# Reading an Interface One Substitution at a Time: A Minibinder for an NLP/P60 Family Protein

The target is an NLP/P60 family protein from Lactobacillales, possibly one domain of a longer chain. The binder is a 93-residue helical minibinder.

Target sequence: MGTPYAWGGRTPDGFDCSGFTQHVYKQVTGRDIGGYTVPQENAGTQISVNEAQAGDLLFWGSKGGTYHVAISTGGSSFIHAPKPGDTVKNGDTQYFTPDFAVRM
Starting binder: SRRRRLAARQVRRLRAFLERKAKSGKRAETFRQVLKEFRKNAGRLVELLVSESPKEAYKKMVEILLGKVKDPPVKEEVQIFISSIIGELFANQ

Every structure and outcome here is computed by a structure prediction model, not measured, so whether any of these designs really binds is unknown.

The site mixes strands and loops. Target residues Tyr67, His68, His80, Lys89 and Asp99 lie in strands; Tyr5, Trp7, Gly65, Thr66, Pro82, Lys83, Pro84, Asp86, Tyr95 and Phe96 lie in loops. It is rich in aromatic rings, with a charged patch around Lys83, Asp86 and Lys89.

In the starting model, helix 4 of the binder does most of the work. Its Ile80 sits among the target's His68, Pro82, Lys83 and Phe96, its Glu76 forms salt bridges with Lys83 and Lys89, and its Ser83 and Ile86 lie against Trp7. From helix 3, Pro54 and Tyr58 also cover Trp7. From helix 1, Phe17 meets Tyr67 and Arg20 pairs with Asp99. Both chains have a residue 83 and a residue 84, so watch which one is meant.

Each candidate below is compared with the incumbent, the best design so far. At first, that is the starting binder.

## Arg13→Tyr/Glu76→Arg/Glu77→Ala/Ser83→Asp

Hey, Arg13→Tyr/Glu76→Arg/Glu77→Ala/Ser83→Asp: good idea or bad idea for binding? Bad idea; predicted binding drops sharply, and the incumbent stays. The model no longer places this binder reliably, so there are no new contacts to read. In the incumbent, helix 4 supplies Glu76, paired with the target's Lys83 and Lys89, Glu77 against Phe96, and Ser83 against Trp7 and Pro84. Arg13, on helix 1, only grazes Gly65 and Tyr67. A likely contributor is Arg76, which puts positive charge beside two lysines, but four changes came together.

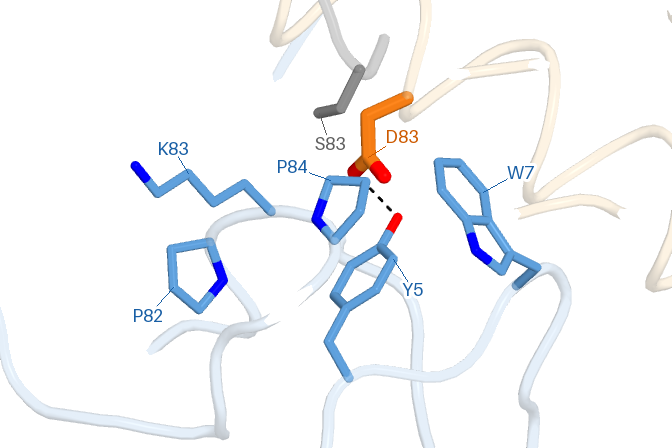
Ser83→Asp in close-up, with the old side chain in gray, the new one in orange and target residues including Trp7, Lys83 and Pro84 in blue. Each close-up shows one of several predicted models, with close polar atoms joined by dashes; the discussion ignores those that don't recur across predictions.

## Ile80→Trp/Ser83→Trp/Ile86→Trp

Should Ile80→Trp/Ser83→Trp/Ile86→Trp be considered a gain-of-binding variant? No, it is predicted to lose binding, by a wide margin, and the incumbent stays. All three positions are on helix 4. Ile80 nestles among the target's His68, Pro82, Lys83 and Phe96, while Ser83 and Ile86 lie against Trp7. With three tryptophans the model loses its confident placement. Size is the probable problem: these side chains are already in contact with the target, and much larger ones may not fit. Which one does the most harm cannot be told.

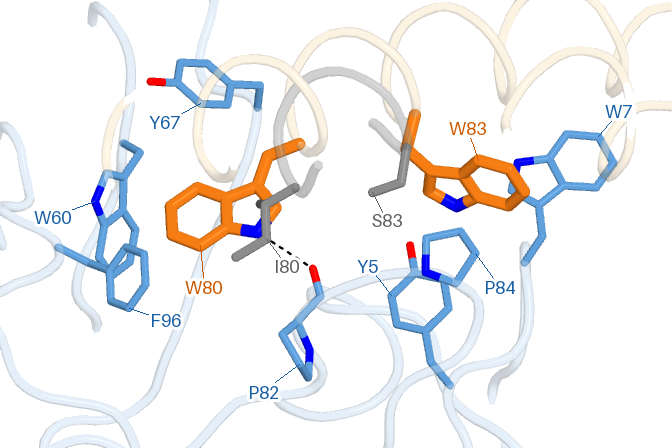
Close-up of Ile80→Trp and Ser83→Trp, with target residues including Trp7, Tyr67, Pro84 and Phe96.

## Glu63→Lys/Glu77→Leu/Ser84→Gly

Is Glu63→Lys/Glu77→Leu/Ser84→Gly a neutral change as far as binding goes? No, it's detrimental in the model, and strongly so; the incumbent stays. Glu63, on helix 3, has no steady contact with the target. On helix 4, Glu77 rests against Phe96, and the Ser84 side chain hydrogen-bonds to the backbone of Tyr67. The new version has no trustworthy pose. Glycine cannot make that side-chain hydrogen bond, but the trial does not show whether this loss, or either of the other changes, is decisive.

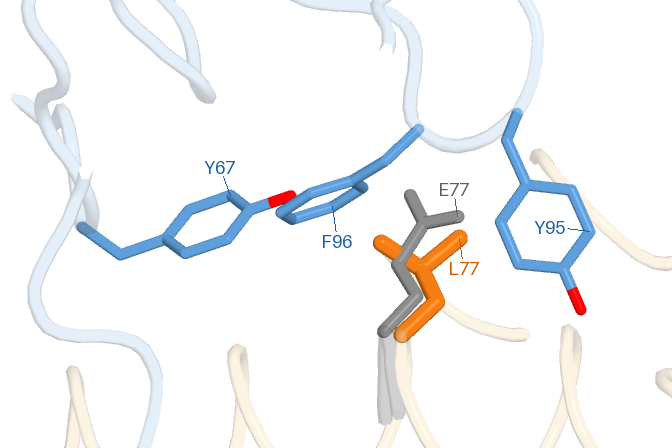
Close-up of Glu77→Leu, with target residues Tyr67, Tyr95 and Phe96.

## Tyr58→Glu/Glu77→Thr/Ser83→Gly/Ser84→Glu

Compare the Tyr58→Glu/Glu77→Thr/Ser83→Gly/Ser84→Glu variant with the running best: which is predicted to bind the target more tightly? The reference does, by a large margin, so it stays. Tyr58, on helix 3, covers the target's Trp7 and Pro84, and Ser83 on helix 4 touches the same pair. Glu77 and Ser84, also on helix 4, meet Phe96 and Tyr67. The model finds no dependable arrangement for the variant. One plausible reason is that Glu58 offers a charge where an aromatic ring had met a greasy surface, though the other three changes share the blame.

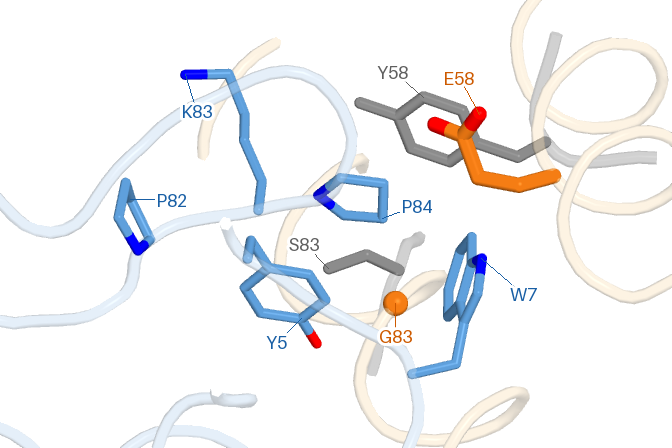
Close-up of Ser83→Gly and Tyr58→Glu, with target residues including Trp7, Lys83 and Pro84.

## Arg13→Leu/Phe17→Trp/Pro54→Met

I wonder if you could help me understand the effect of Arg13→Leu/Phe17→Trp/Pro54→Met on how well the binder recognises the target. Predicted recognition looks essentially the same, so the incumbent is kept. On helix 1, Arg13 gives up only a faint touch on Gly65 and Tyr67, while Trp17 keeps Phe17's contact with Tyr67 and adds a hydrogen bond to it. On helix 3, Met54 still covers Trp7, as Pro54 did. Elsewhere, Ser84 loses its hydrogen bond to the Tyr67 backbone. Perhaps the gain and the loss at Tyr67 roughly cancel.

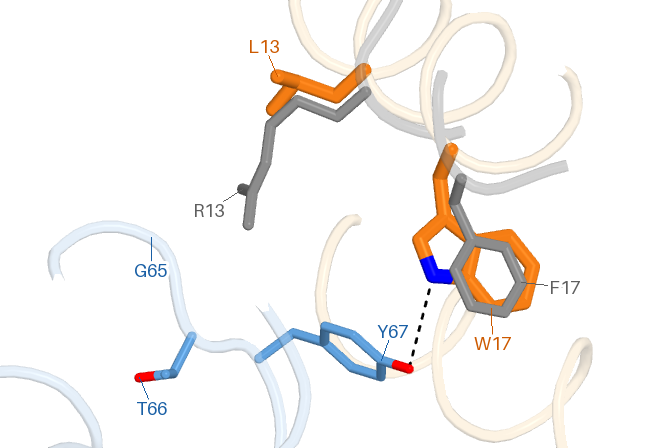
Close-up of Phe17→Trp and Arg13→Leu, with target residues Gly65, Thr66 and Tyr67.

## Pro54→Met/Ile80→Phe/Phe81→Trp/Ile86→Val

Hey, Pro54→Met/Ile80→Phe/Phe81→Trp/Ile86→Val: good idea or bad idea for binding? Bad idea; predicted binding falls a long way, and the incumbent stays. Pro54→Met was tolerated in the previous group, so suspicion shifts to helix 4. There Ile80 fills the space between His68, Pro82, Lys83 and Phe96, Phe81 meets Tyr67, and Ile86 meets Trp7. The model cannot settle the variant into a reliable pose. All three replacements are still hydrophobic, which suggests that size and shape matter here as well as greasiness.

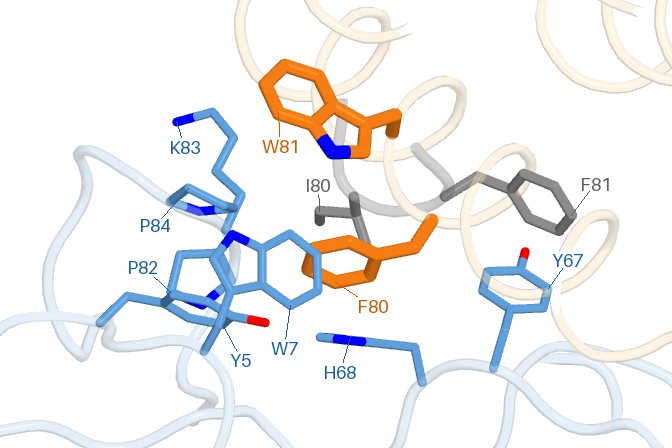
Close-up of Ile80→Phe and Phe81→Trp, with target residues including Trp7, Tyr67, His68 and Lys83.

## Ser83→Thr

Should Ser83→Thr be considered a gain-of-binding variant? Yes, it is predicted to gain binding, and it becomes the new incumbent. Ser83, on helix 4, touches the target's Trp7 and Pro84, and its backbone hydrogen-bonds to Trp7. Thr83 keeps all of that and also reaches Tyr5 and Lys83. The likely reason is threonine's extra methyl group, which adds a little hydrophobic surface without much bulk. As the only change, it can be given the credit.

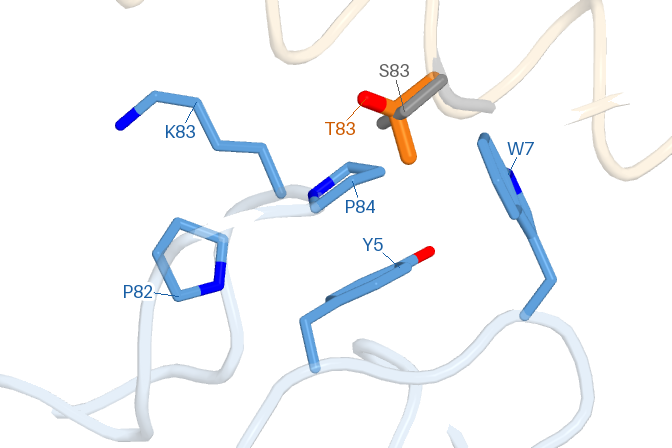
Close-up of Ser83→Thr, with target residues Tyr5, Trp7, Pro82, Lys83 and Pro84.

## Lys40→Arg/Pro54→Leu/Ser84→Gly

Is Lys40→Arg/Pro54→Leu/Ser84→Gly a neutral change as far as binding goes? No, it's predicted to be detrimental, and the Thr83 design remains the incumbent. Lys40, on helix 2, is away from the target before and after. On helix 3, Leu54 still covers Trp7. On helix 4, Gly84 loses serine's hydrogen bond to the Tyr67 backbone and now only grazes that residue. Phe17 also comes away from Tyr67, and Pro73 from Tyr95. The thinner contact with these two tyrosines may explain the drop, but no single substitution can be blamed.

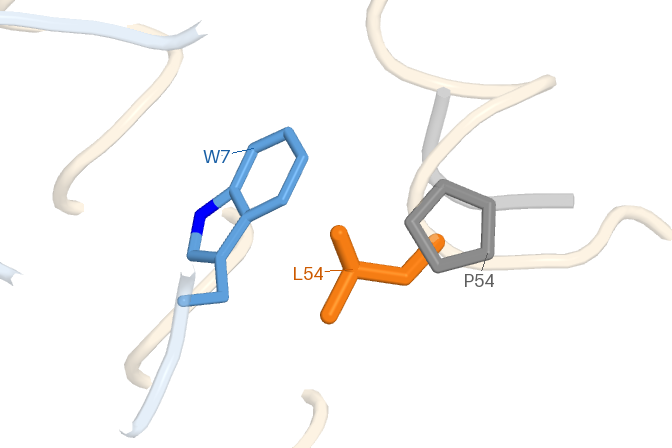
Close-up of Pro54→Leu, with target residue Trp7.

## Glu56→Lys/Tyr58→Leu/Gln79→Glu/Phe81→His

Compare the Glu56→Lys/Tyr58→Leu/Gln79→Glu/Phe81→His variant with the running best: which is predicted to bind more tightly? The reference does, by far, and it stays. Yet the contacts look largely intact. On helix 3, residue 56 touches nothing, and Leu58 still meets Trp7 and Pro84. On helix 4, Glu79 still lies on the target's Lys83, and His81 on Tyr67. Arg13 even gains a hydrogen bond to the Gly65 backbone, while Glu76 loses its packing against Lys83 and Ile80 its touch on Tyr67. These small shifts do not fully explain so large a fall.

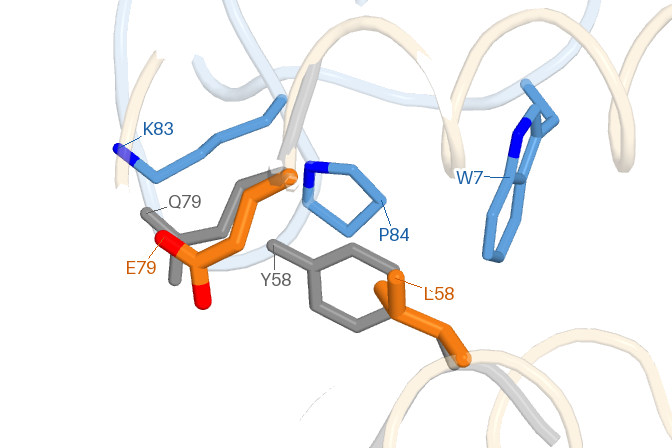
Close-up of Tyr58→Leu and Gln79→Glu, with target residues Trp7, Lys83 and Pro84.

## Arg27→Asp/Phe81→Ile/Ser84→Met

I wonder if you could help me understand the effect of Arg27→Asp/Phe81→Ile/Ser84→Met on how well the binder recognises the target. Predicted recognition suffers badly, and the incumbent stays. Arg27, in a loop, merely brushes Tyr95. Phe81 and Ser84, on helix 4, both serve Tyr67, one through its ring and the other through a hydrogen bond to the backbone. The model has no firm pose for the variant. Losing both the ring and the polar group beside Tyr67 is a reasonable suspect, though the group does not separate them.

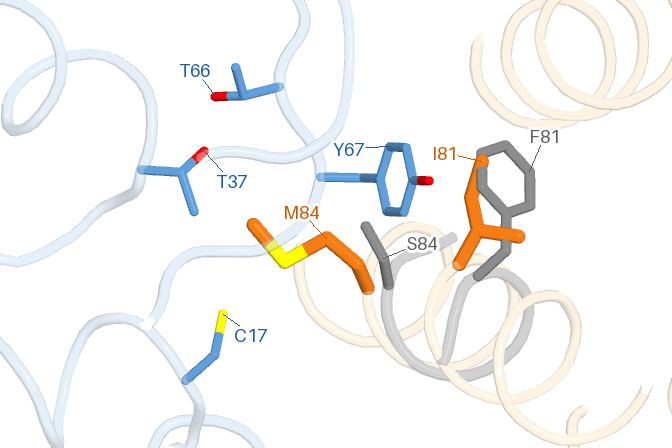
Close-up of Ser84→Met and Phe81→Ile, with target residues Cys17, Thr37, Thr66 and Tyr67.

## Arg13→Glu

Hey, Arg13→Glu: good idea or bad idea for binding? Bad idea; predicted binding drops, and the incumbent stays. In the Thr83 design, Arg13 on helix 1 has only a light touch on the target's Gly65, and Glu13 has no steady contact at all. This is a single substitution, so the loss belongs to it. Shortening the side chain and reversing its charge may both count, but so slight a contact does not fully account for the result.

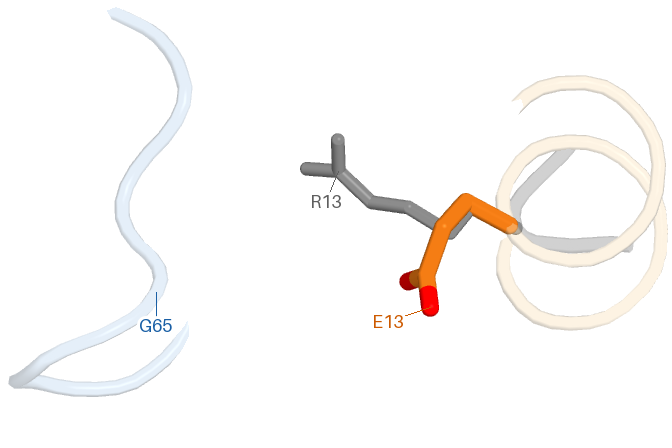
Close-up of Arg13→Glu, with target residue Gly65.

## Glu76→Arg

Should Glu76→Arg be considered a gain-of-binding variant? No, it is predicted to lose binding, and heavily; the incumbent stays. Glu76, on helix 4, forms salt bridges with the target's Lys83 and Lys89, at the price of sitting near the like-charged Asp86. With arginine there, the model loses its confident pose. The probable reason is charge: a positive side chain now faces two lysines, and the nearby Asp86 does not make up for it. Nothing else changed, so this position alone can undo the predicted complex.

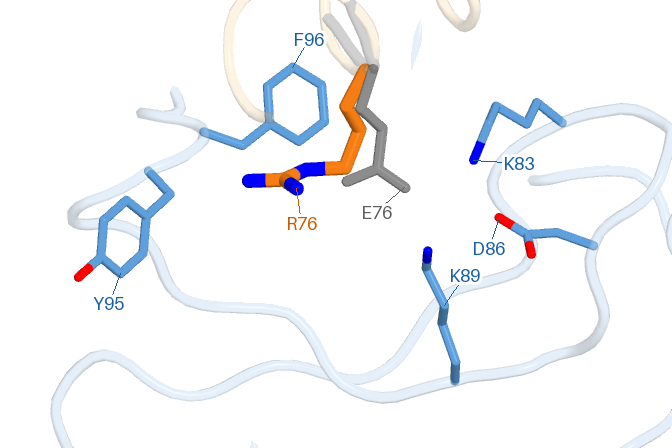
Close-up of Glu76→Arg, the variant laid onto the earlier design's pose, with target residues including Lys83, Asp86 and Lys89.

## Glu76→Asp/Glu77→Ile/Thr83→Leu

Is Glu76→Asp/Glu77→Ile/Thr83→Leu a neutral change as far as binding goes? No, it's detrimental by prediction, with a large drop, and the incumbent stays. All three sites are on helix 4: Glu76 holds the two lysines, Glu77 lies on Phe96, and Thr83 touches Tyr5, Trp7, Lys83 and Pro84. The model offers no secure placement for the variant. Asp76 keeps the negative charge but is shorter, so it may not reach the lysines as well. Leu83 is bulkier and lacks threonine's hydroxyl. Either could matter.

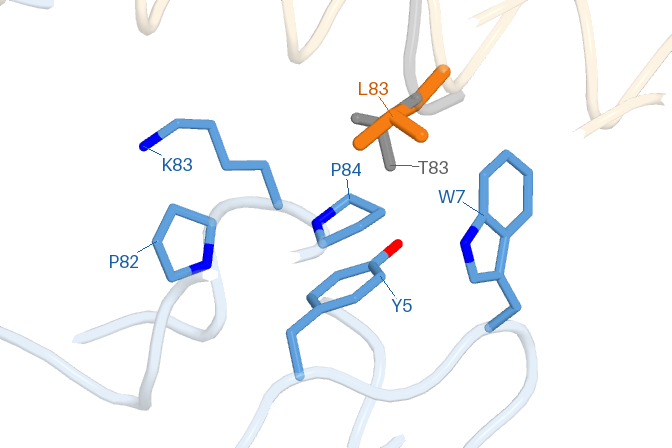
Close-up of Thr83→Leu, with target residues including Tyr5, Trp7, Lys83 and Pro84.

## Tyr58→Trp/Ile80→Thr/Thr83→Ile

Compare the Tyr58→Trp/Ile80→Thr/Thr83→Ile variant with the running best: which is predicted to bind more tightly? The reference, by a wide margin, so it stays. Tyr58 on helix 3 and Thr83 on helix 4 share the target's Trp7 and Pro84, while Ile80 on helix 4 touches Tyr67, His68, Pro82, Lys83 and Phe96. The variant has no settled pose. Thr80 is smaller and more polar than isoleucine, so it probably fills that greasy spot less well, but the changes at 58 and 83 cannot be cleared.

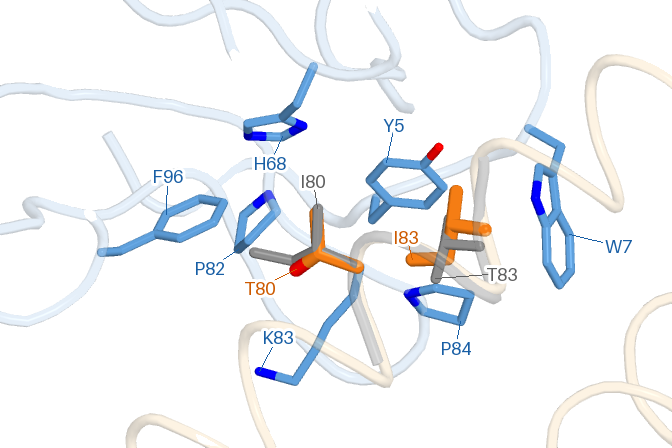
Close-up of Thr83→Ile and Ile80→Thr, the variant laid onto the earlier design's pose, with target residues including Trp7, His68, Lys83 and Phe96.

## Ser53→Thr/Pro54→Ala/Lys55→Glu/Tyr58→Leu

I wonder if you could help me understand the effect of Ser53→Thr/Pro54→Ala/Lys55→Glu/Tyr58→Leu on how well the binder recognises the target. Predicted recognition suffers, and the incumbent stays. Residue 53, in a loop, has no contact either way. On helix 3, Ala54 still touches Trp7, Glu55 now lies against it where Lys55 only grazed it, and Leu58 keeps both Trp7 and Pro84. The same neighbours are met, but with a smaller side chain at 54 and no aromatic ring at 58. That may weaken the cover over Trp7.

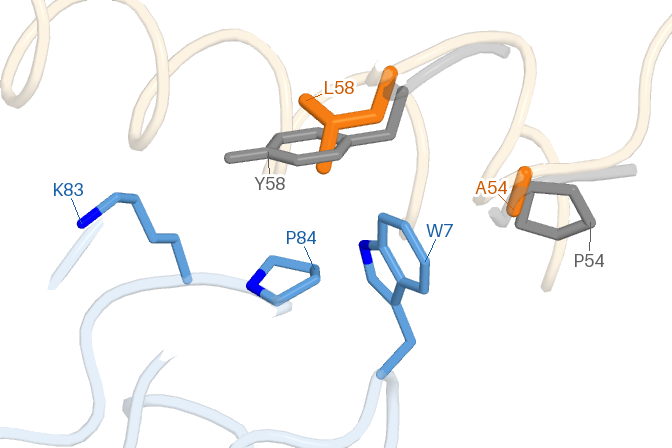
Close-up of Tyr58→Leu and Pro54→Ala, with target residues Trp7, Lys83 and Pro84.

## Arg13→Glu/Gln79→Leu/Ile80→Gln/Phe81→Leu

Hey, Arg13→Glu/Gln79→Leu/Ile80→Gln/Phe81→Leu: good idea or bad idea for binding? Bad idea; predicted binding drops severely, and the incumbent stays. Arg13→Glu was already unfavourable alone, but this fall is larger. The others are on helix 4, where Gln79 lies on the target's Lys83, Ile80 fills its hydrophobic spot, and Phe81 meets Tyr67. The model cannot place the variant with any certainty. Putting a polar amide at 80, where the surroundings are largely hydrophobic, is a likely contributor.

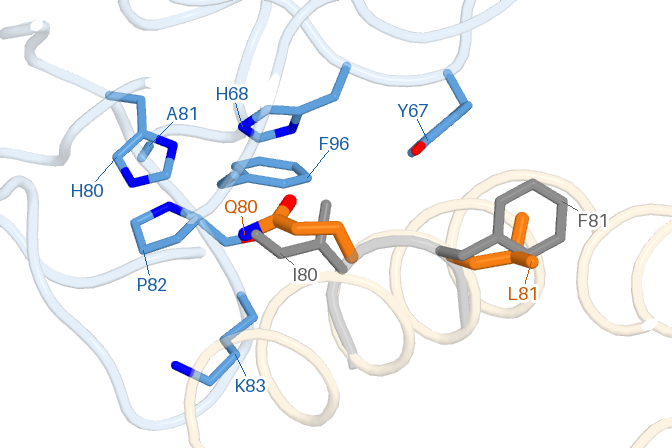
Close-up of Ile80→Gln and Phe81→Leu, the variant laid onto the earlier design's pose, with target residues including Tyr67, His68, Lys83 and Phe96.

## Tyr58→Phe/Glu76→Lys/Glu77→Gln/Ile86→Tyr

Should Tyr58→Phe/Glu76→Lys/Glu77→Gln/Ile86→Tyr be considered a gain-of-binding variant? No, it is predicted to lose a great deal of binding, and the incumbent stays. Tyr58 is on helix 3 and meets Trp7 and Pro84; the rest are on helix 4, with Glu76 on its two lysines, Glu77 on Phe96 and Ile86 on Trp7. No reliable pose survives. Lys76 most likely repels the target's Lys83 and Lys89, in line with the result for arginine alone. The other three changes remain untested by themselves.

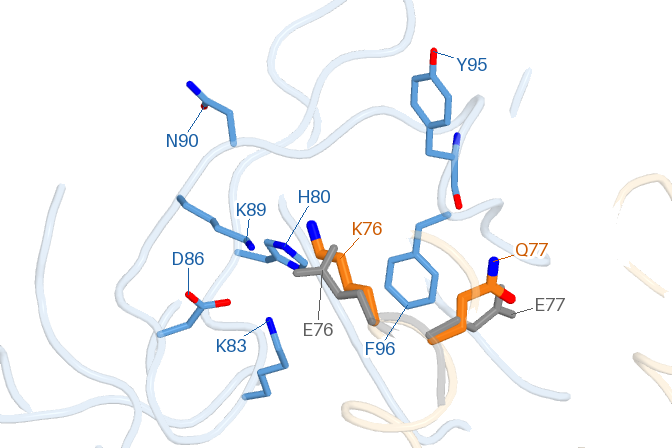
Close-up of Glu76→Lys and Glu77→Gln, the variant laid onto the earlier design's pose, with target residues including Lys83, Asp86, Lys89 and Phe96.

## Phe17→Tyr/Val46→Ala/Pro73→Leu/Ser84→Gly

Is Phe17→Tyr/Val46→Ala/Pro73→Leu/Ser84→Gly a neutral change as far as binding goes? No, it's predicted to be beneficial, and it becomes the new incumbent. The contacts are mixed. Tyr17 on helix 1 and Gly84 on helix 4 now barely meet Tyr67, serine's hydrogen bond there is gone, and Ile80 leaves Tyr67 too. Ala46, on helix 2, touches nothing, as before. Leu73, on helix 4, keeps the hydrophobic contact with Tyr95, and Arg13 gains a hydrogen bond to the Gly65 backbone. That bond may help, but the contacts do not clearly explain the gain.

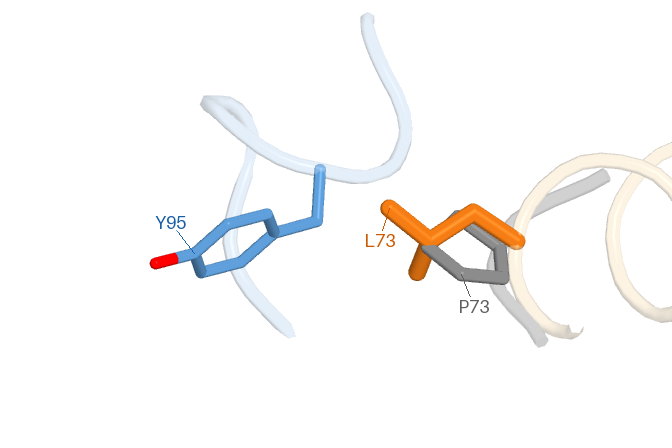
Close-up of Pro73→Leu, with target residue Tyr95.

## Pro54→Leu/Lys55→Glu/Ile82→Leu

Compare the Pro54→Leu/Lys55→Glu/Ile82→Leu variant with the running best: which is predicted to bind more tightly? The variant does, and it becomes the incumbent. On helix 3, Leu54 covers Trp7 as Pro54 did, and Glu55 grazes it as Lys55 did. Residue 82, on helix 4, has no steady contact before or after. Leucine's larger hydrophobic side chain may cover Trp7 a little better, but the listed contacts are unchanged, so the cause stays open.

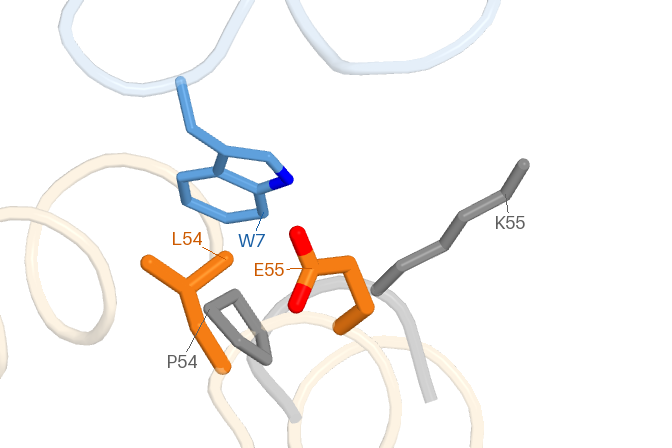
Close-up of Pro54→Leu and Lys55→Glu, with target residue Trp7.

## The best design

That last candidate is the overall best, predicted to be far better than the starting binder, with a confidently modelled interface. It combines Ser83→Thr with the two groups that followed it into the incumbent.

Final binder: SRRRRLAARQVRRLRAYLERKAKSGKRAETFRQVLKEFRKNAGRLAELLVSESLEEAYKKMVEILLGKVKDPLVKEEVQIFLTGIIGELFANQ

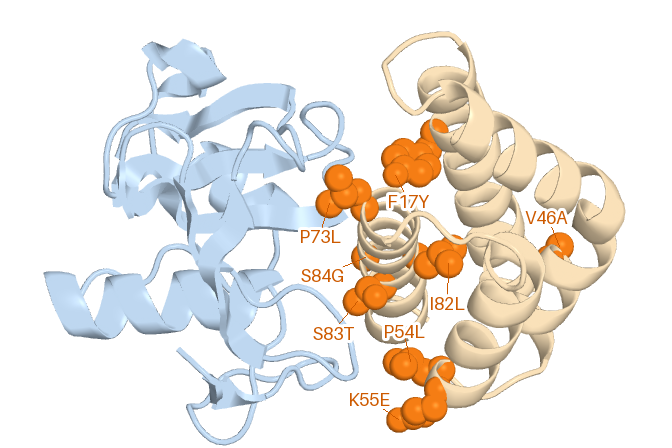
The whole final complex, with the target in pale blue, the binder in pale orange, and the side chains that differ from the start as orange spheres.

## What this target wants from a binder

The predictions favor a negative side chain at 76, long enough to reach the target's Lys83 and Lys89. Arginine there is ruinous in the model even alone. Aspartate failed only in company, so the need for glutamate's length is less certain.

They also favor a compact, mostly hydrophobic surface along helix 4. Isoleucine at 80 suits the space between His68, Pro82, Lys83 and Phe96; larger, smaller and more polar replacements all came in groups that lost. Phenylalanine at 81, against Tyr67, and isoleucine at 86, against Trp7, show the same pattern. At 83, threonine is the clearest gain, made alone. Aspartate, glycine, tryptophan, leucine and isoleucine all appeared in losing groups, which hints at a small side chain with some grease.

Trp7 wants steady cover from helix 3. Tyrosine at 58 was never replaced in a winning group. Position 54 is more forgiving: leucine appears in both a losing and a winning group, methionine in one that held level, and alanine in one that lost. Glu77 should probably stay against Phe96, since every group that changed it fell far.

At the edge, keep arginine at 13 rather than glutamate; in the final model it hydrogen-bonds to the Gly65 backbone. Leucine at 73 is compatible with Tyr95. Glycine at 84 has gone both ways, so its value depends on its companions or remains unresolved.

What to avoid, then, is positive charge facing the two lysines, oversized rings along helix 4, and polar groups where Ile80 sits. Where changes were made together, a single-substitution test would be the way to find out which one matters.